The surface this binder covers combines a helical face, rich in hydrophobic and positively charged side chains, with a strand near the start of the chain and some adjoining loop. It belongs to a sulfurtransferase TusA family protein from Glaesserella sp., and the binder is a nanobody (VHH). All structures and changes in binding described here come from computation, and none has been confirmed by measurement.

Target sequence: MEYQLDLSDYRCPLPVLMTKRALHSLMPGERLSVIVRHDVSLNDFALLCEKIGARLLQSECLNNGKWTLQFELQAVSSD

Starting nanobody: QVQLQESGGGLVQAGGSLRLSCTVSGRSLNLVFSGWFRQAAGKGREFVAAMDTEDGSTYHTDSVKGRFTISKDSAKNTMYLQMNSLKPEDTAVYYCAHIGLDIISGKLSFYMNWGQGTQVTVSS

Structure prediction before any mutation:
Amino acid sequence: MEYQLDLSDYRCPLPVLMTKRALHSLMPGERLSVIVRHDVSLNDFALLCEKIGARLLQSECLNNGKWTLQFELQAVSSD
Amino acid sequence: QVQLQESGGGLVQAGGSLRLSCTVSGRSLNLVFSGWFRQAAGKGREFVAAMDTEDGSTYHTDSVKGRFTISKDSAKNTMYLQMNSLKPEDTAVYYCAHIGLDIISGKLSFYMNWGQGTQVTVSS
Repeated sequence: MEYQLDLSDYRCPLPVLMTKRALHSLMPGERLSVIVRHDVSLNDFALLCEKIGARLLQSECLNNGKWTLQFELQAVSSD
Repeated sequence: QVQLQESGGGLVQAGGSLRLSCTVSGRSLNLVFSGWFRQAAGKGREFVAAMDTEDGSTYHTDSVKGRFTISKDSAKNTMYLQMNSLKPEDTAVYYCAHIGLDIISGKLSFYMNWGQGTQVTVSS
């Protein structure tokens, strides 16, 4: 199942914290698409993925100055 | 219906300390973070500190790390912000907040419940 989450109204550090909490609400193998401000640190989201066992499948810069980030929560917590 | 009420604000000299309290009546649905925000005159509301309601982890914005500590007393249904080594740039209206998470039809949404705010003024 794929979920949508718009965090474009929030400034650092909230988007990373909120994404972490949202991913904890999902089942392994589920996906989350997040909209964030263009000024977020993509590296912080990469580090989050390493910590919680998620994968950043896609990042896309939108023409309105925002990012769409797609995550997948891994089925095996070792990753 | 949840209501949050801040107290403990006031005037303090630079280098001083204040402890803000946030009392809660009612219940926030799907609460995931409890925290503090502030708004200085002419600026937007900014994040100060939060506590994850499930595991108790705390987070602080960089400008207050080492000076401010968020805590709670579950028996009194009260959240605190201990503010030490206060600086004039900490002058703001401080808001406590409950941050909730909803899941509806494949859509996640965060929502905020705000308190009324308490003024903190730090004189140089």

Residues are numbered sequentially along each chain, without an antibody numbering scheme. Target residues are labelled as such, and all others belong to the binder.

At the start, framework residues F37 and F47 rest on target L14, while V32 and F33 in CDR1 lie against target R21. In CDR2, D52 and E54 form salt bridges with that arginine, and Y59 covers target L17. CDR3 runs alongside the strand, making backbone hydrogen bonds to target Q4. Each variant is compared with the working design, the best so far, which is initially this nanobody.

The first variant combines E54R and F110G. E54 pairs with target R21, and F110, in CDR3, lies against target L5, L7 and M18. Following these replacements, the binder is predicted to bind less tightly. R54 puts a positive charge beside target R21, and G110 only grazes the target. Charge repulsion and lost hydrophobic contact are both plausible causes.

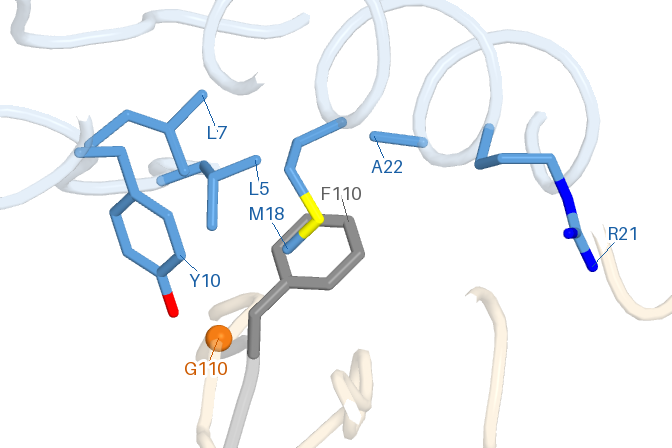
F110G near target L5, L7 and M18, with the old side chain gray, the new one orange and target residues blue. The close-ups each come from a single predicted structure, whose polar contacts are dashed; the discussion ignores those that don't recur across predictions.

The next variant makes L101N and F110M. L101, in CDR3, only brushes target R21, A22 and S25, while F110 fills its hydrophobic patch. Under this pair, predicted affinity moves sharply downward. N101 hydrogen-bonds to target R21 and S25, and M110 touches target L5, M18 and R21. However, both backbone links to target Q4 disappear, and the new polar contacts probably cannot repay that loss.

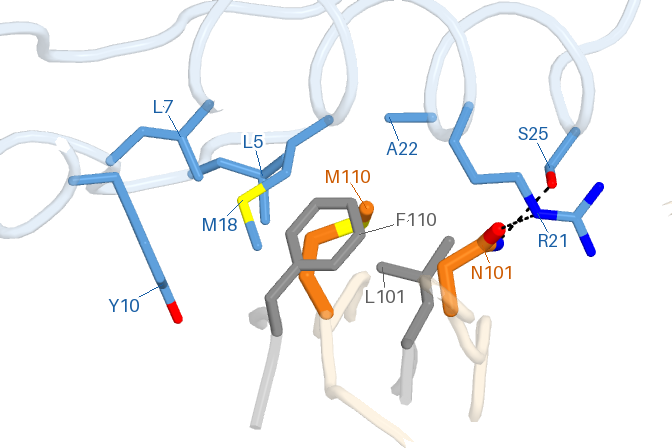
F110M and L101N among target L5, M18, R21 and S25.

L101N now joins F33D and D52W. F33 covers target L17 and R21, D52 bridges to that arginine, and L101 sits at the edge of contact. Applied to the working design, the set is predicted to disfavor binding. D33 takes over the salt bridge, W52 meets target L17 and bonds to its backbone, and N101 makes little contact. Exchanging the places of ring and acid may fit this helix less well.

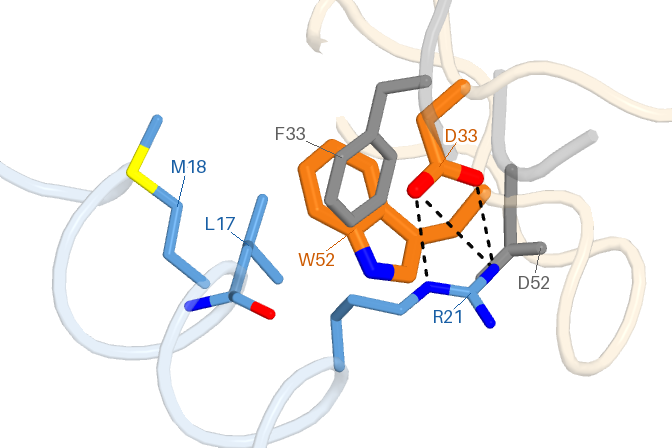
D52W and F33D beside target L17, M18 and R21.

Consider F33Q, T53Q and L101E. F33 rests on target L17 and R21, whereas T53, in CDR2, and L101 make only glancing contact with that arginine. Following these replacements, the binder is expected to bind far less tightly. No reliable bound arrangement emerges, so the contacts cannot tell us why.

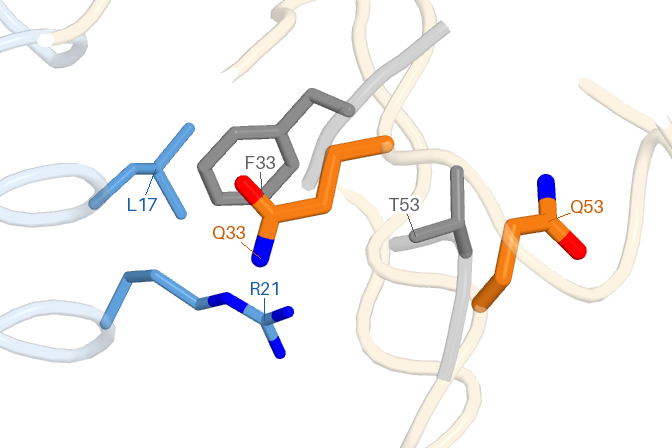
F33Q and T53Q with target L17 and R21.

Another variant pairs F33Y with L108I. F33 lies on target L17 and R21, while L108, in CDR3, contacts target Y3, L5 and A22 and shares backbone hydrogen bonding with target Q4. Under this pair, predicted affinity moves upward, and the variant becomes the working design. Y33 keeps the ring contacts and adds a hydrogen bond to the backbone of target L17, while I108 retains the leucine's partners. V32 also gains a backbone hydrogen bond to target R21, and D52 a salt bridge to target K20. The tyrosine hydroxyl may anchor this network, although isoleucine's preference for extended backbones could help too.

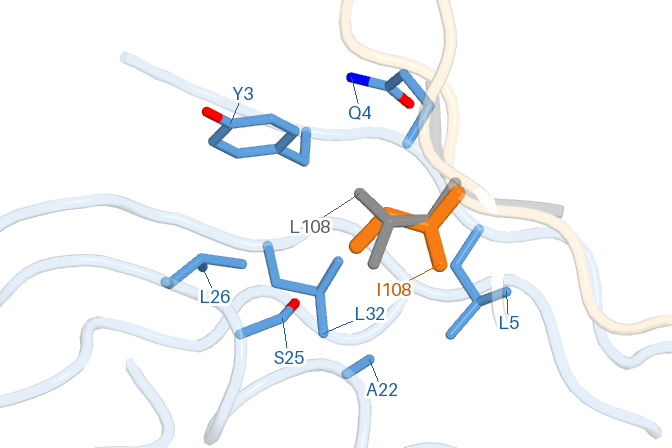
L108I beside target Y3, Q4, L5 and A22.

Next come L29P in CDR1 and G106R and M112F in CDR3. L29 has no lasting target contact, G106 bonds to the backbone of target Q4, and M112 skims target Y10. Applied to the working design, the three are predicted to favor binding, and all are carried forward. R106 keeps the backbone bond and lies against target M1 and Y3, F112 covers target Y10 and M18, and P29 stays clear of the target. The broader CDR3 contact is a likely reason, even though F110 loses touch with target L7.

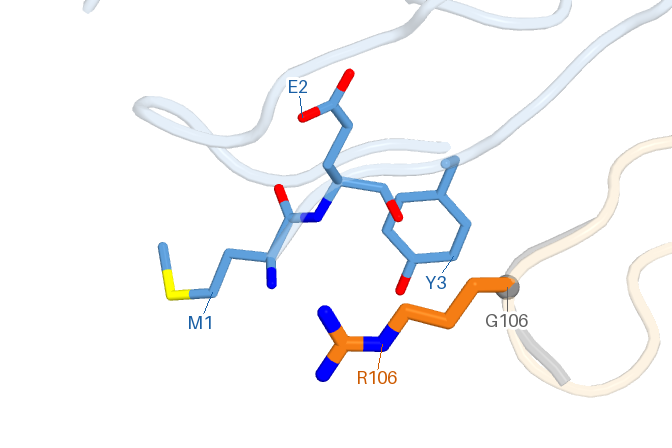
G106R next to target M1, E2 and Y3.

Now take Y33W and I103N. Y33 holds target L17 and R21, and I103, in CDR3, rests on target Y3. Following these replacements, the binder is predicted to bind less tightly. W33 reaches target M18 as well but loses the hydrogen bond to target L17, and the bridge from D52 to target K20 goes too. N103 still meets target Y3. A larger ring seems a poor substitute for a well-placed hydroxyl, though the more polar N103 may share the cost.

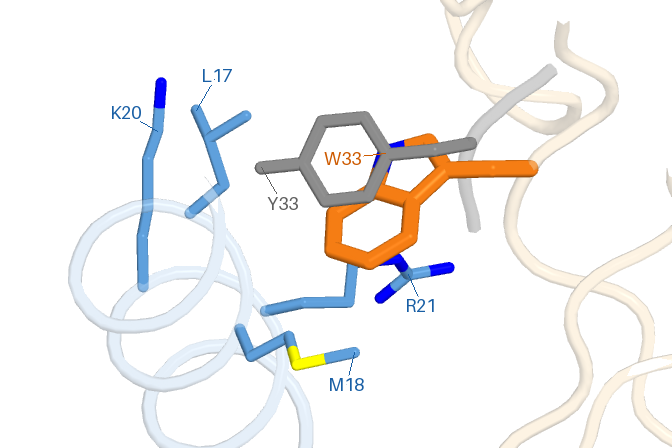
Y33W among target L17, M18, K20 and R21.

The following variant carries Y33T, Y59M and S105V. Both tyrosines contact target L17, Y59 also hydrogen-bonds to target K20, and S105, in CDR3, grazes target Y3. Under these replacements, computed affinity moves downward. T33 keeps only its contact with target L17, M59 touches target P13 and L17, and V105 remains peripheral. Giving up two rings and their hydrogen bonds probably loosens the hold on the helix.

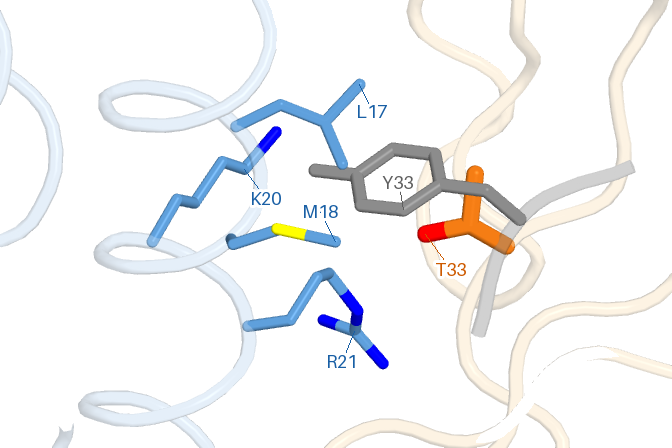
Y33T facing target L17 and R21.

E54Y and R106G remove a salt bridge to target R21 and a side chain lying on target M1 and Y3. Applied to the working design, the pair is predicted to be roughly binding-neutral, and it is not kept. Y54 rests against target R21, D55 in CDR2 supplies a substitute salt bridge, and G106 preserves the backbone bond to target Q4. Neither original side chain appears essential, which hints that F112 mattered more than R106 in the earlier gain, though opposing effects could cancel here.

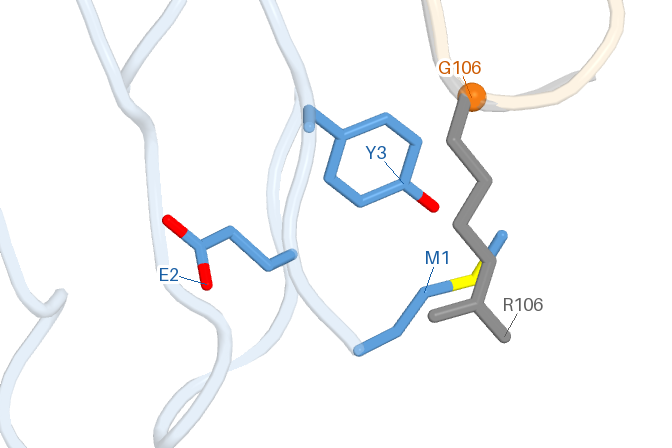
R106G beside target M1, E2 and Y3.

Consider Y33R, D52Y and T53Y together. Y33 grips target L17 and R21, D52 bridges to target K20 and R21, and T53 hardly reaches the target. Following these replacements, the binder is expected to bind much less tightly. R33 touches only target R21, Y52 lies on target K20, R21 and H24 without salt bridges, and Y53 finds no lasting partner. Removing an acid and adding a base probably suits this positive patch badly.

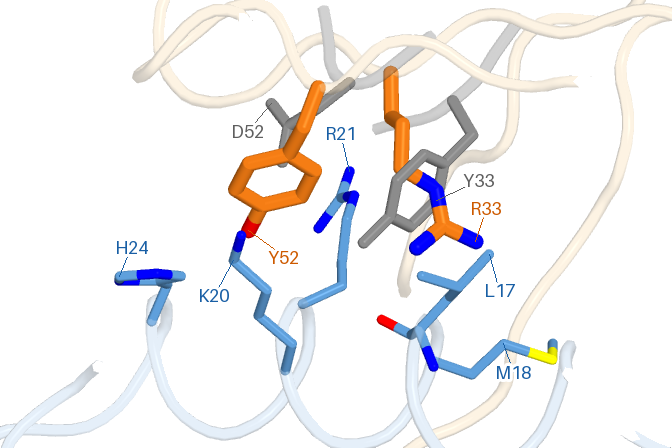
D52Y and Y33R near target L17, K20, R21 and H24.

Another combination is Y33A, D52T and R106K. Y33 and D52 share target R21, while R106 covers target M1 and Y3. Under this set, predicted affinity falls steeply. K106 reproduces the arginine's contacts, but A33 loses hold of the target, T52 touches only target L17, and even the E54 salt bridge breaks. The damage therefore probably lies on the helix side.

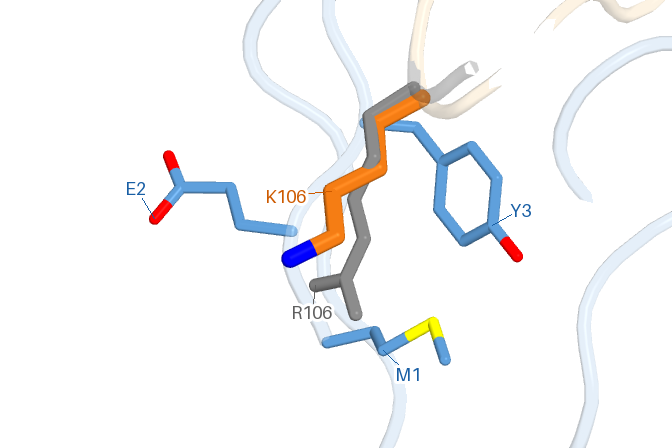
R106K alongside target M1, E2 and Y3.

Next are E54D, I108L and F112N. E54 pairs with target R21, I108 sits against target Y3, L5 and A22, and F112 covers target Y10 and M18. Applied to the working design, they are predicted to disfavor binding strongly. L108 keeps the same partners, the shorter D54 scarcely reaches target R21, and N112 only skims target Y10. Since E54 could be replaced in an earlier variant, the lost ring at 112 is the leading suspect, although it is not tested alone.

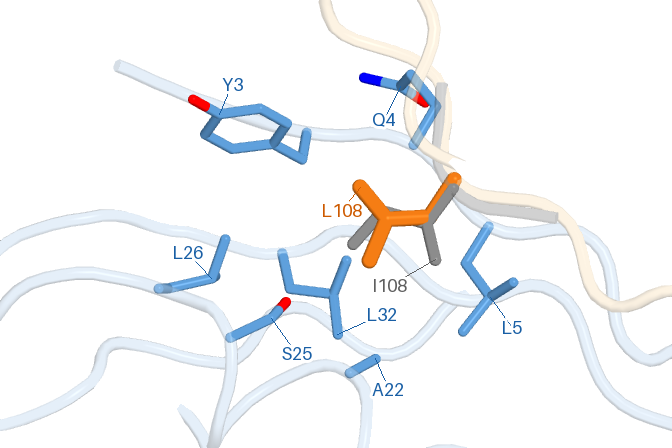
I108L beside target Y3, Q4, L5 and A22.

L101G and K107E both fall in CDR3. In the working design L101 leans on target R21, and K107 just brushes target Q4. Following these replacements, the binder is predicted to bind less tightly. G101 has no lasting contact, and E107 stays marginal. Glycine may uncover the arginine's hydrocarbon stem and make the loop more flexible, though the charge reversal could also contribute.

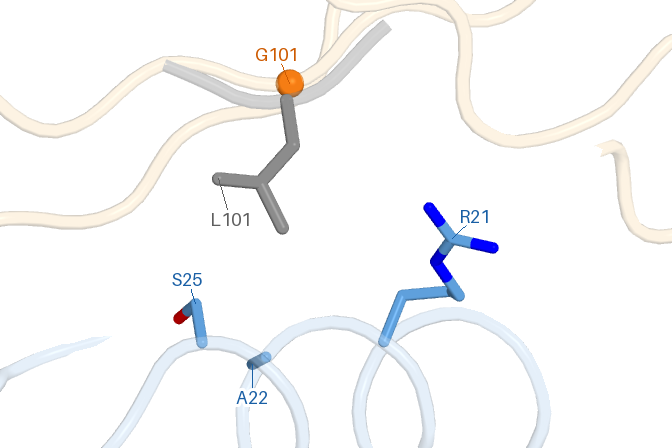
L101G near target R21, A22 and S25.

Now take Y33Q, S57R and S105D. Y33 anchors on target L17 and R21, while S57, in CDR2, and S105 lightly touch target K20 and Y3, respectively. Under these replacements, computed affinity moves far downward. Q33 keeps only faint contact, R57 brings positive charge close to target K20 and K51, and D105 sits away from the target. D52 also loses its bridge to target K20. Lost ring contact and repulsion probably compound each other.

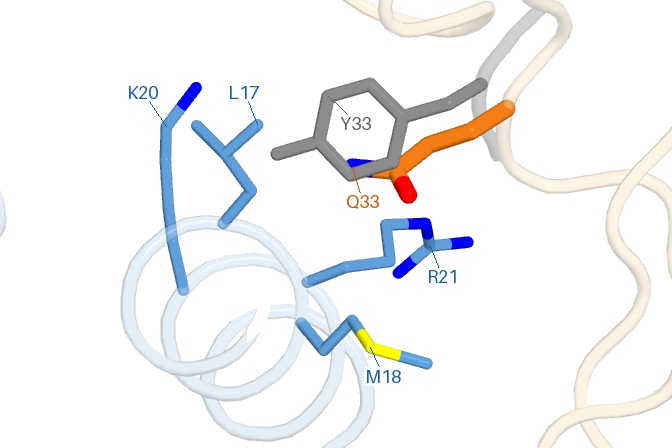
Y33Q facing target L17, K20 and R21.

R106L and I108N alter the two residues whose backbones bond to target Q4 and whose side chains share target Y3. Applied to the working design, the pair is predicted to disfavor binding heavily. L106 still touches target Y3, and N108 makes a hydrogen bond to the backbone of target Q4, but the backbone-to-backbone pairing is gone, as are the hydrophobic contacts at 108. Because 106 tolerates even glycine, a polar side chain at 108 is the likelier cause.

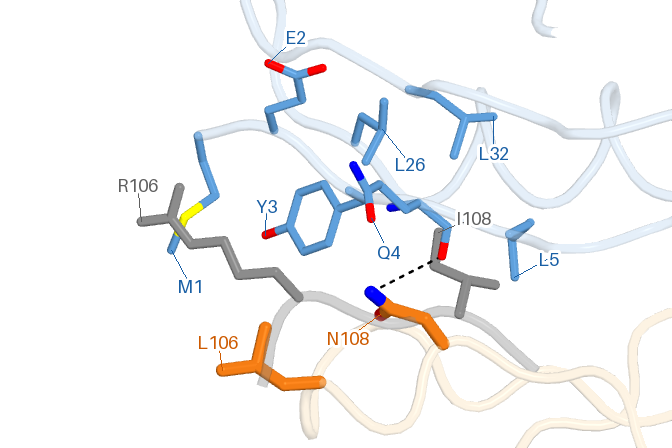
I108N and R106L along target M1, Y3, Q4 and L5.

Y33D and D52N shift an acid from one position to another. Y33 contacts target L17 and R21, and D52 bridges to target K20 and R21. Following these replacements, the binder is expected to bind less tightly. D33 forms a salt bridge with target R21 but leaves target L17, while N52 merely rests on the arginine. The bridges from E54 and D55 also vanish, so one new ion pair apparently cannot replace the wider network.

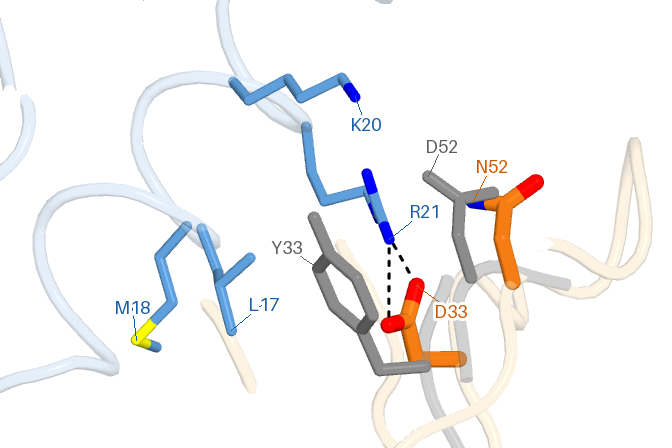
Y33D and D52N around target L17, K20 and R21.

Consider S57T, I99S and I103Q. S57 grazes target K20, I99 in CDR3 lightly touches target L14 and M18, and I103 rests on target Y3. Under this set, predicted affinity drops sharply. The complex has no dependable modelled arrangement, so contacts offer no explanation. The two isoleucines might help shape CDR3, but that remains a guess.

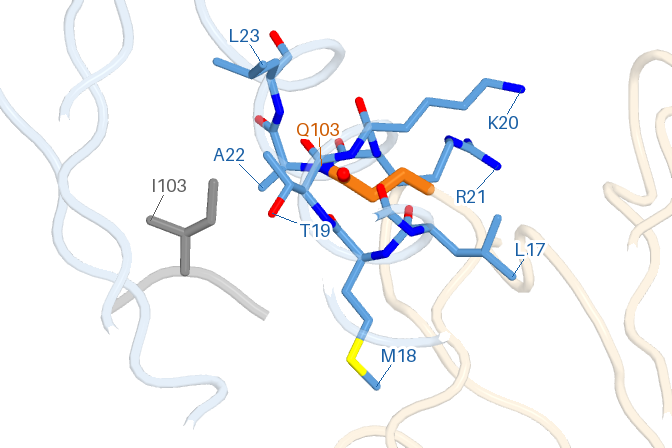
I103Q, with the variant laid onto the earlier design's pose, shown with target residues V16 to L23.

The best design overall carries L29P, F33Y, G106R, L108I and M112F. It is predicted to bind far better than the starting nanobody, with a confidently modelled interface.

Final nanobody: QVQLQESGGGLVQAGGSLRLSCTVSGRSPNLVYSGWFRQAAGKGREFVAAMDTEDGSTYHTDSVKGRFTISKDSAKNTMYLQMNSLKPEDTAVYYCAHIGLDIISRKISFYFNWGQGTQVTVSS

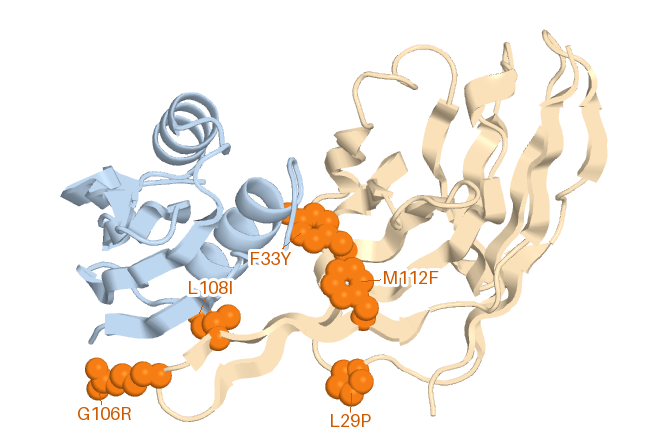
The whole final complex, with the target pale blue, the binder pale orange and side chains that differ from the start as orange spheres.

Since every variant changes several residues, lessons about single positions remain inferences. On the helix, the predictions favor tyrosine at 33, covering target L17 and R21 while hydrogen-bonding to the backbone. They also favor acids facing target K20 and R21, especially D52, supported by E54 and D55. Hydrophobic contact surrounds these charges, with F37 and F47 on target L14, Y59 on target L17 and L101 against target R21.

Along the strand, the predictions favor backbone pairing with target Q4 from positions 106 and 108, a branched hydrophobic side chain at 108, and isoleucine at 103. Phenylalanines at 110 and 112 suit the patch formed by target L5, Y10 and M18. The side chains at 54 and 106 appear more negotiable. What the predictions disfavor is positive charge near target K20 and R21, loss of the ring at 33, and small or polar replacements for the hydrophobic residues of CDR3.